Q: A glutamate on one of the target's helices is ringed by nanobody side chains. The target is an AlpA family transcriptional regulator from Pseudomonadota.

Target sequence: MIEDRYIRIKELAVMLSIGKSTIYRLVQENKFPKQIKLTERTAVWRLSVINAWVTEKENIQTVRNPQL

Starting nanobody: EVQLVESGGGLVQPGGSLRLSCVGSGRTDNLGVMGWYRQAPGQEPEFLARILGDGTTTYADSVKGRFTISRDLAKSTVYLQMDYLKPEDTAVYYCNALDVETLETAWGQGTQVTVSS

Structure prediction before any mutation:
Amino acid sequence: MIEDRYIRIKELAVMLSIGKSTIYRLVQENKFPKQIKLTERTAVWRLSVINAWVTEKENIQTVRNPQL
Amino acid sequence: EVQLVESGGGLVQPGGSLRLSCVGSGRTDNLGVMGWYRQAPGQEPEFLARILGDGTTTYADSVKGRFTISRDLAKSTVYLQMDYLKPEDTAVYYCNALDVETLETAWGQGTQVTVSS
Repeated sequence: MIEDRYIRIKELAVMLSIGKSTIYRLVQENKFPKQIKLTERTAVWRLSVINAWVTEKENIQTVRNPQL
Repeated sequence: EVQLVESGGGLVQPGGSLRLSCVGSGRTDNLGVMGWYRQAPGQEPEFLARILGDGTTTYADSVKGRFTISRDLAKSTVYLQMDYLKPEDTAVYYCNALDVETLETAWGQGTQVTVSS
């Protein structure tokens, strides 16, 4: 079981090695999980959701063409 | 654009260890999400481990405690240390990278690991 935690935009950008504006653009384009608003000022992602999303993107290609 | 090459596979006896390497080349400046999968003949690919740009790691339950993913950022290399190997670990092992910005993935060609007495 993955230890779950909430991740704010600044940490997420470092974690994924992309810019904050890129994350928000991908969310707007429905290409990245939407944030959860814990409060009106606080938006976060769950680490478990990020990992599941990454696995989904990898598995689509793996299932379609596993031999590369 | 990015190319990944696995190495370090081979034949080992049960209980043995191997260290796999995955070297990236080409556009390696955004290899923030890298991981390892394996596939045995006739089976679905299985996720093993992932390392994120900040060093956060995730493991499949089947290998937790036996496998360790690590990275050398200066060499654009990701490693999979595999300890206490069992015959059921026999498979072709693939490393991958996901470019989160473009949603493109890269996969190596695989390295065979065979655990047999």

Numbering runs sequentially along each chain, with no antibody scheme. How do the two meet?

A: Every structure and binding outcome here is computed, not measured. That glutamate, the target's E58, forms a salt bridge with the binder's R50, hydrogen-bonds to its Y37 and N96, and touches its W107. CDR2 lies against the target's M15 and N51, while CDR3 covers the target's L16, I18, W53 and V54. Each variant is compared with the parent, the best design so far.

Q: Would the binder mutation E101Y be preferred over the parent?

A: No, the parent is predicted to bind better. In CDR3, E101 rests against the target's T22. With tyrosine the binder cannot be placed reliably, perhaps because the ring is too bulky for this spot.

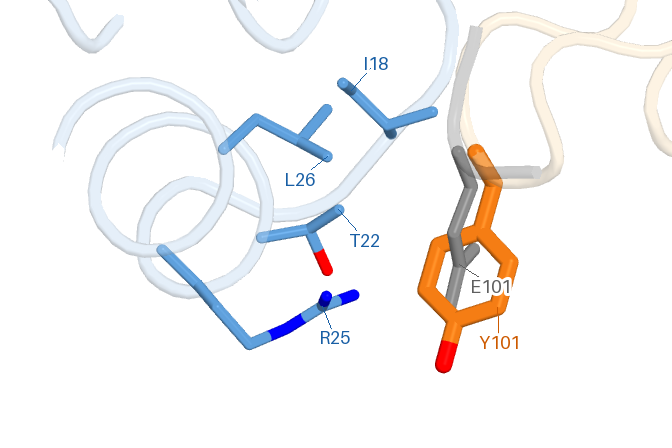
E101Y beside the target's I18, T22, R25 and L26, with the old side chain gray, the new one orange and target residues blue. Here and below, any dashes link polar atoms that lie close in one sampled model; only those that persist from model to model count as bonds in the text.

Q: If we introduce R50Y and E101D, should we expect improvement?

A: No, expect a decline. Besides its salt bridge, R50 in CDR2 hydrogen-bonds to the target's N51 and T55 and lies against its V54. Tyrosine cannot supply the charge, and aspartate shortens the side chain facing the target's T22. The pose becomes uncertain, and the two effects cannot be separated.

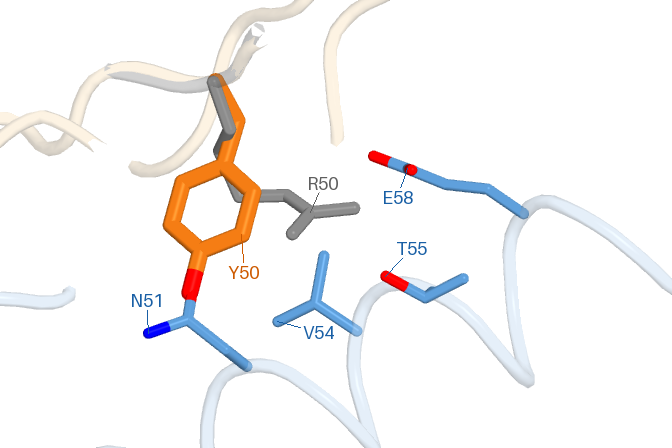
R50Y, laid onto the parent's pose, with the target's N51, V54, T55 and E58.

Q: Is L52Q with T58V an improvement?

A: No, it is a large predicted step backward. In CDR2, L52 touches the target's M15, and T58 hydrogen-bonds to the target's N51. Glutamine makes a greasy contact polar and valine removes a hydroxyl. No dependable pose emerges, and either mutation could be responsible.

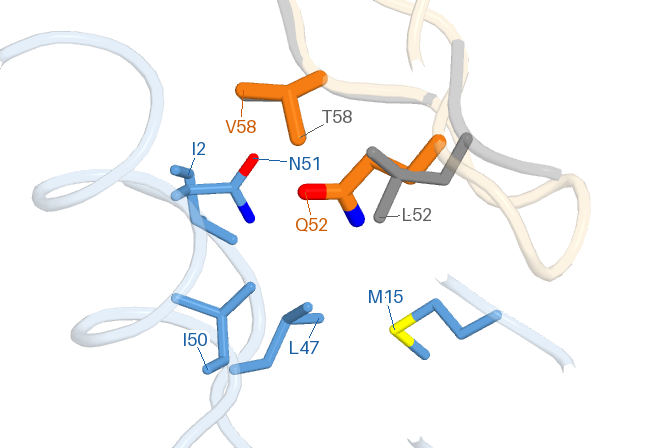
L52Q and T58V, laid onto the parent's pose, with the target's I2, M15, L47, I50 and N51.

Q: After T58L alone, does binding go down?

A: No, predicted binding stays level. Leucine gives up the hydrogen bond to the target's N51 but still leans on that residue, suggesting the bond is dispensable. The parent keeps threonine.

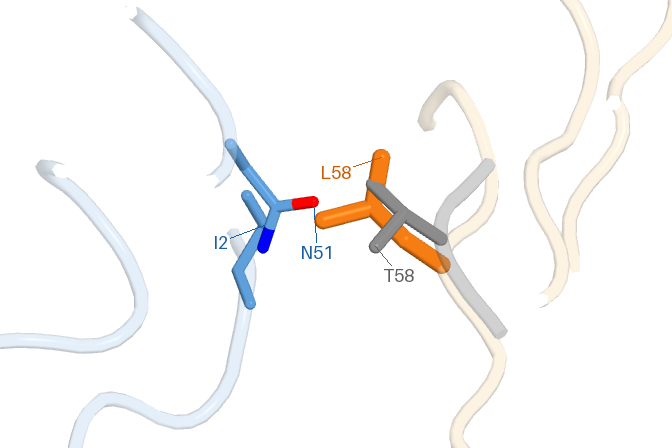
T58L with the target's I2 and N51.

Q: Is it true that L98Y binds more poorly than the parent?

A: Yes, far more poorly in the prediction. L98 in CDR3 nestles against the target's V54 and K57. Tyrosine leaves the pose unresolved, possibly because a rigid ring with a polar tip fits that helix face badly.

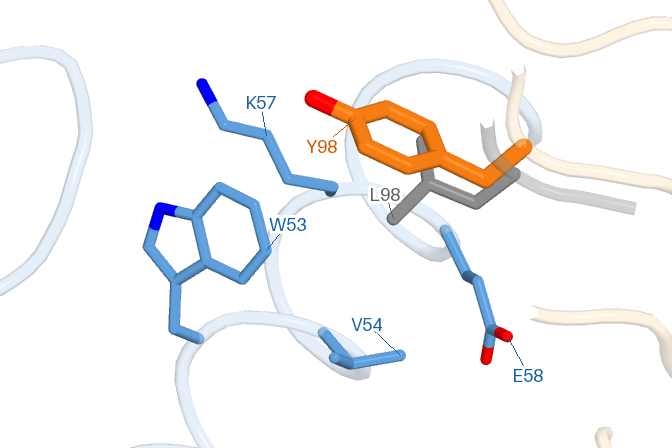
L98Y with the target's W53, V54, K57 and E58.

Q: Would L98G be preferred over the parent?

A: No, the parent is predicted to bind much better. Glycine removes the side chain touching the target's V54 and K57 and may loosen the loop. The pose is again uncertain, so leucine's size and shape both seem to matter.

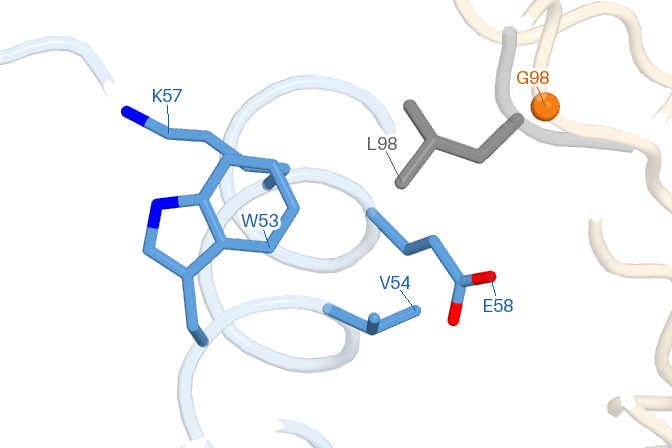
L98G, laid onto the parent's pose, with the target's W53, V54, K57 and E58.

Q: Should we expect L52I to improve the binder?

A: No, expect a steep decline. Isoleucine is as hydrophobic as the leucine touching the target's M15, yet the binder finds no reliable placement. Branching nearer the backbone may put its bulk in the wrong place.

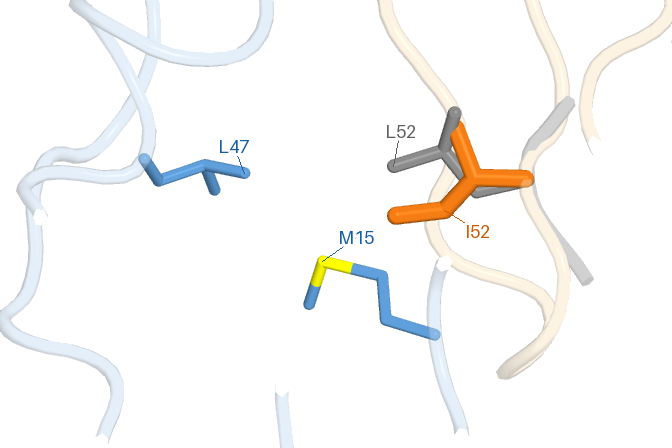
L52I, laid onto the parent's pose, with the target's M15 and L47.

Q: Is R50N with E101T an improvement?

A: No, predicted binding falls sharply, and the pose is unclear. Asparagine is neutral and probably too short to span the target's N51, T55 and E58 as arginine does. Threonine also changes the side chain facing the target's T22, so the loss cannot be assigned to R50N alone.

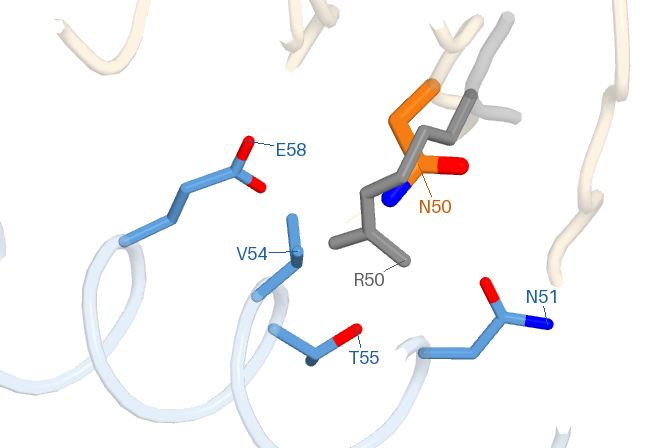
R50N with the target's N51, V54, T55 and E58.

Q: After T105V, does binding go down?

A: No, predicted binding goes up, and this becomes the parent. T105 in CDR3 hydrogen-bonds to the target's Q61, whereas valine only grazes the target's K57 and E58. Elsewhere, the binder's V33 gains contact with the target's V54, and the binder's L98 with the target's W53. Swapping a hydroxyl for a methyl may let the loops settle closer to this hydrophobic patch.

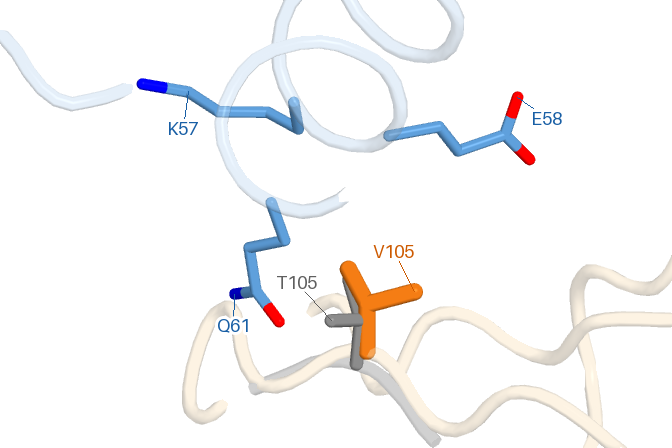
T105V with the target's K57, E58 and Q61.

Q: Is it true that V33F with T56S binds more poorly than this parent?

A: Yes, the predicted loss is large, with no trustworthy pose. V33 in CDR1 meets the target's V54, and T56 in CDR2 meets the target's L47. Phenylalanine may crowd the first contact, while serine takes a methyl from the second. Either could be at fault.

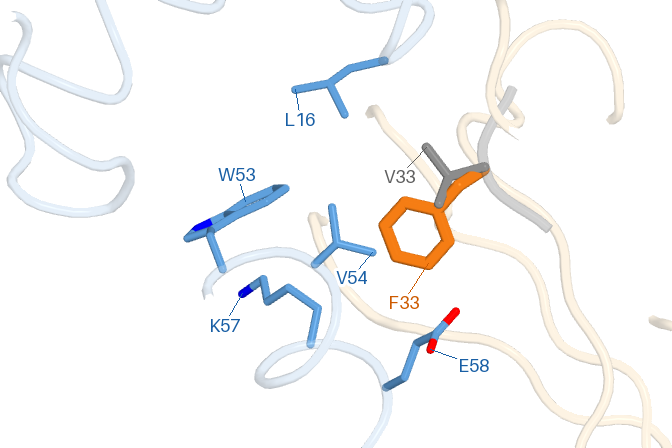
V33F with the target's L16, W53, V54, K57 and E58.

Q: Would L52K with T56I be preferred?

A: No, the parent is predicted to bind far better. Lysine brings a charge to the contact with the target's M15, and isoleucine adds bulk beside the target's L47. The charge is a plausible culprit, but with paired mutations and an unsettled pose, that remains a guess.

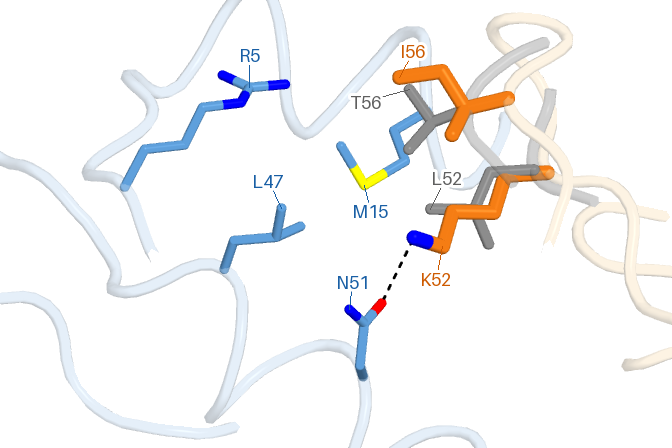
L52K and T56I with the target's R5, M15, L47 and N51.

Q: If we introduce T58K, should we expect improvement?

A: No, expect a large decline. In this parent, T58 touches the target's I2 and hydrogen-bonds to its N51. Lysine holds no lasting contact, and the binder's L98 loses the target's W53. Since leucine is tolerated here, the missing hydrogen bond alone seems an unlikely explanation.

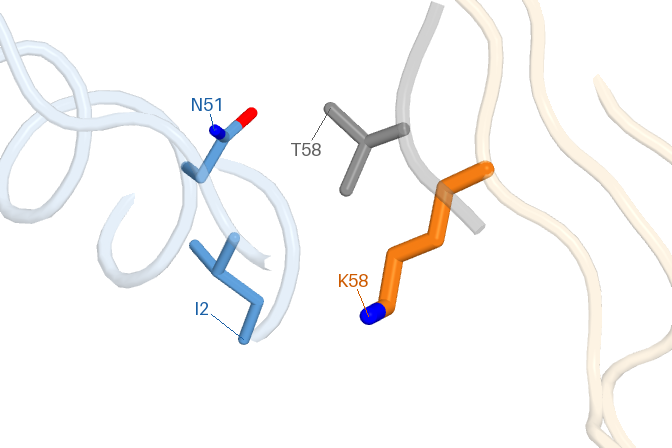
T58K with the target's I2 and N51.

Q: Is V105Y an improvement?

A: No, it is a major predicted step backward. Valine just brushes the target's K57 and E58, and tyrosine yields no credible pose. That light contact apparently does not mean there is room for a ring.

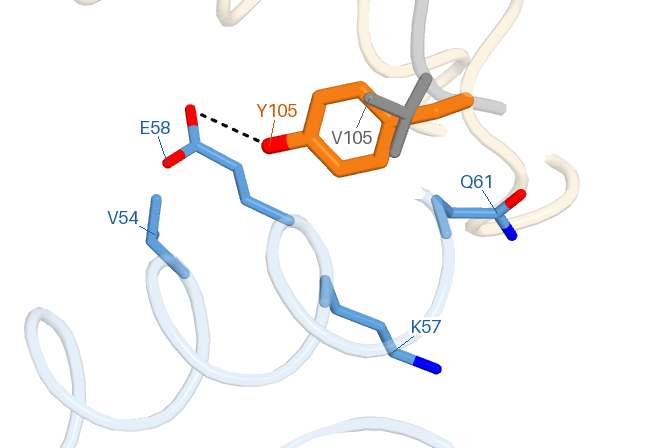
V105Y with the target's V54, K57, E58 and Q61.

Q: After D54N and E101A, does binding go down?

A: No, it is predicted to rise, and both mutations are carried forward. D54 in CDR2 sits near the target's E11, like charge against like. Asparagine hydrogen-bonds to E11 instead and keeps contact with the target's M15. A101 only skims the target's I18, T22 and R25, while the binder's V33 gains the target's L16. Relief of repulsion is a likely contributor, though neither mutation is tested alone.

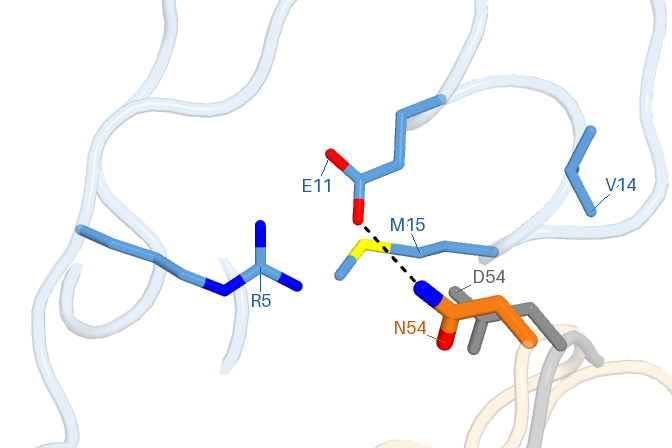
D54N with the target's R5, E11, V14 and M15.

Q: Is it true that L98R with L103D binds more poorly than the new parent?

A: Yes, much more poorly by prediction. Both CDR3 leucines lie against the target's W53, with L98 also on its V54 and K57, and L103 on its K31. R98 instead hydrogen-bonds to the target's Q61, and D103 forms a salt bridge with the target's K57. The pose shifts, and despite some new contacts, hydrogen bonds from the binder's Y37 to the target's E58 and from the binder's N54 to the target's E11 break. The new polar pairs seem poor compensation for uncovering the tryptophan.

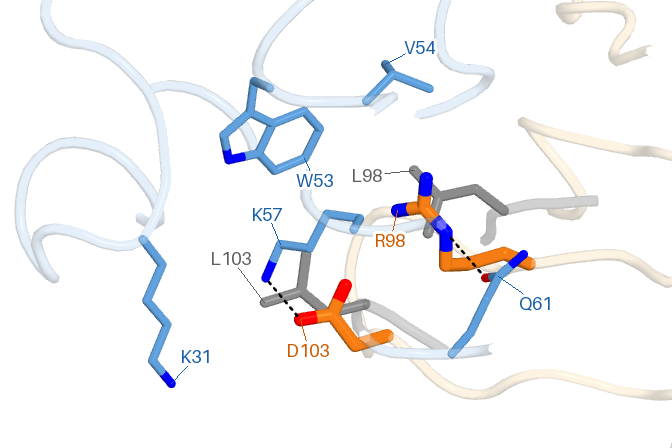
L98R and L103D with the target's K31, W53, V54, K57 and Q61.

Q: Would L52F be preferred over the parent?

A: Yes, it is predicted to bind better and becomes the parent. Leucine touches only the target's M15, while phenylalanine also reaches its L16, L47 and I50. The ring appears to fill a hydrophobic hollow, and the binder's R50 adds a hydrogen bond to the backbone of the target's N51. That seems to outweigh lost CDR3 contacts with the target's K31 and K57.

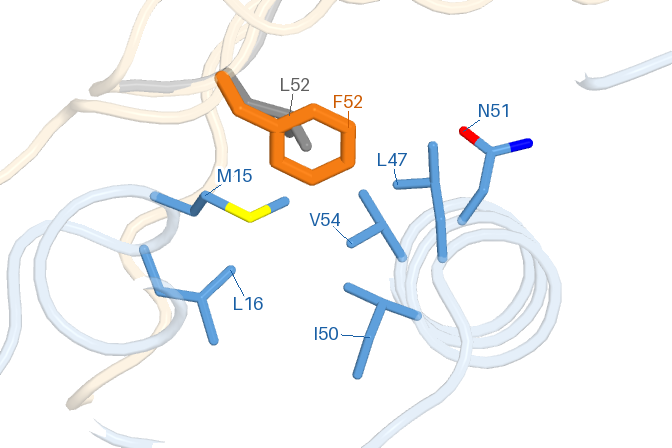
L52F with the target's M15, L16, L47, I50, N51 and V54.

Q: If we introduce L31I and T58K, should we expect improvement?

A: No, expect no meaningful change, so the parent stays. In CDR1, L31 has no stable target contact, and isoleucine merely brushes the target's S17. K58 still touches the target's N51 but loses threonine's hydrogen bond to it and contact with the target's L47. The binder's F52 gains contacts while its V33 loses some. Lysine's earlier penalty evidently depends on context, though the contacts do not show which difference matters.

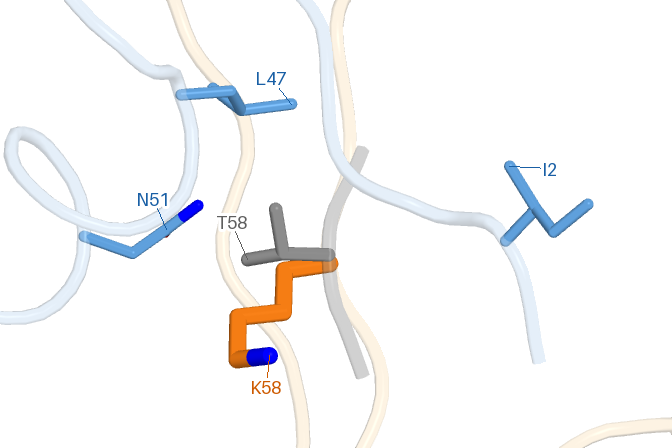
T58K with the target's I2, L47 and N51.

Q: Which design is best overall?

A: The one carrying L52F, D54N, E101A and T105V. It is predicted to bind far better than the start, with a confidently modelled interface.

Its sequence: EVQLVESGGGLVQPGGSLRLSCVGSGRTDNLGVMGWYRQAPGQEPEFLARIFGNGTTTYADSVKGRFTISRDLAKSTVYLQMDYLKPEDTAVYYCNALDVATLEVAWGQGTQVTVSS

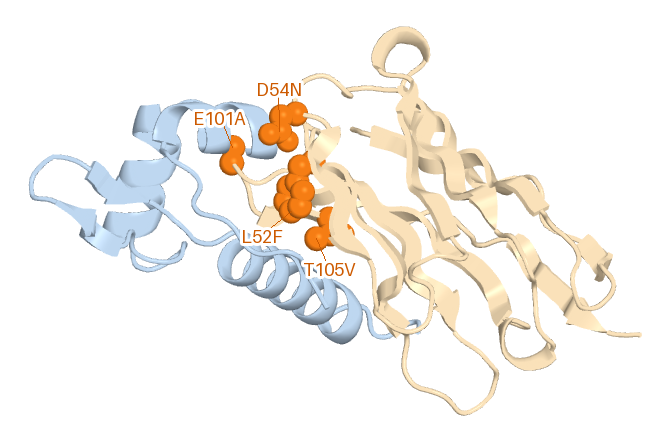
The final complex, with the target pale blue, the binder pale orange and side chains that differ from the start as orange spheres.

Q: What does this target want from a binder?

A: The predictions favor hydrophobic cover flanked by polar anchors. The binder's F52 supplies an aromatic ring for the target's M15, L16, L47 and I50. Its aliphatic V33, L98, V100 and L103 together cover the target's L16, I18, W53 and V54. The target's E58 takes a long, positive partner in the binder's R50, supported by Y37 and N96, while the target's E11 appears to suit a neutral amide at binder position 54. Small nonpolar side chains are favored at binder position 105 and, less certainly, 101.

The predictions disfavor tyrosine at binder positions 98, 101 and 105, glycine at 98 and isoleucine at 52. Paired mutations also caution against replacing R50, enlarging V33, or putting polar or charged side chains on the hydrophobic patches. Binder position 58 is more forgiving, although lysine there is unreliable.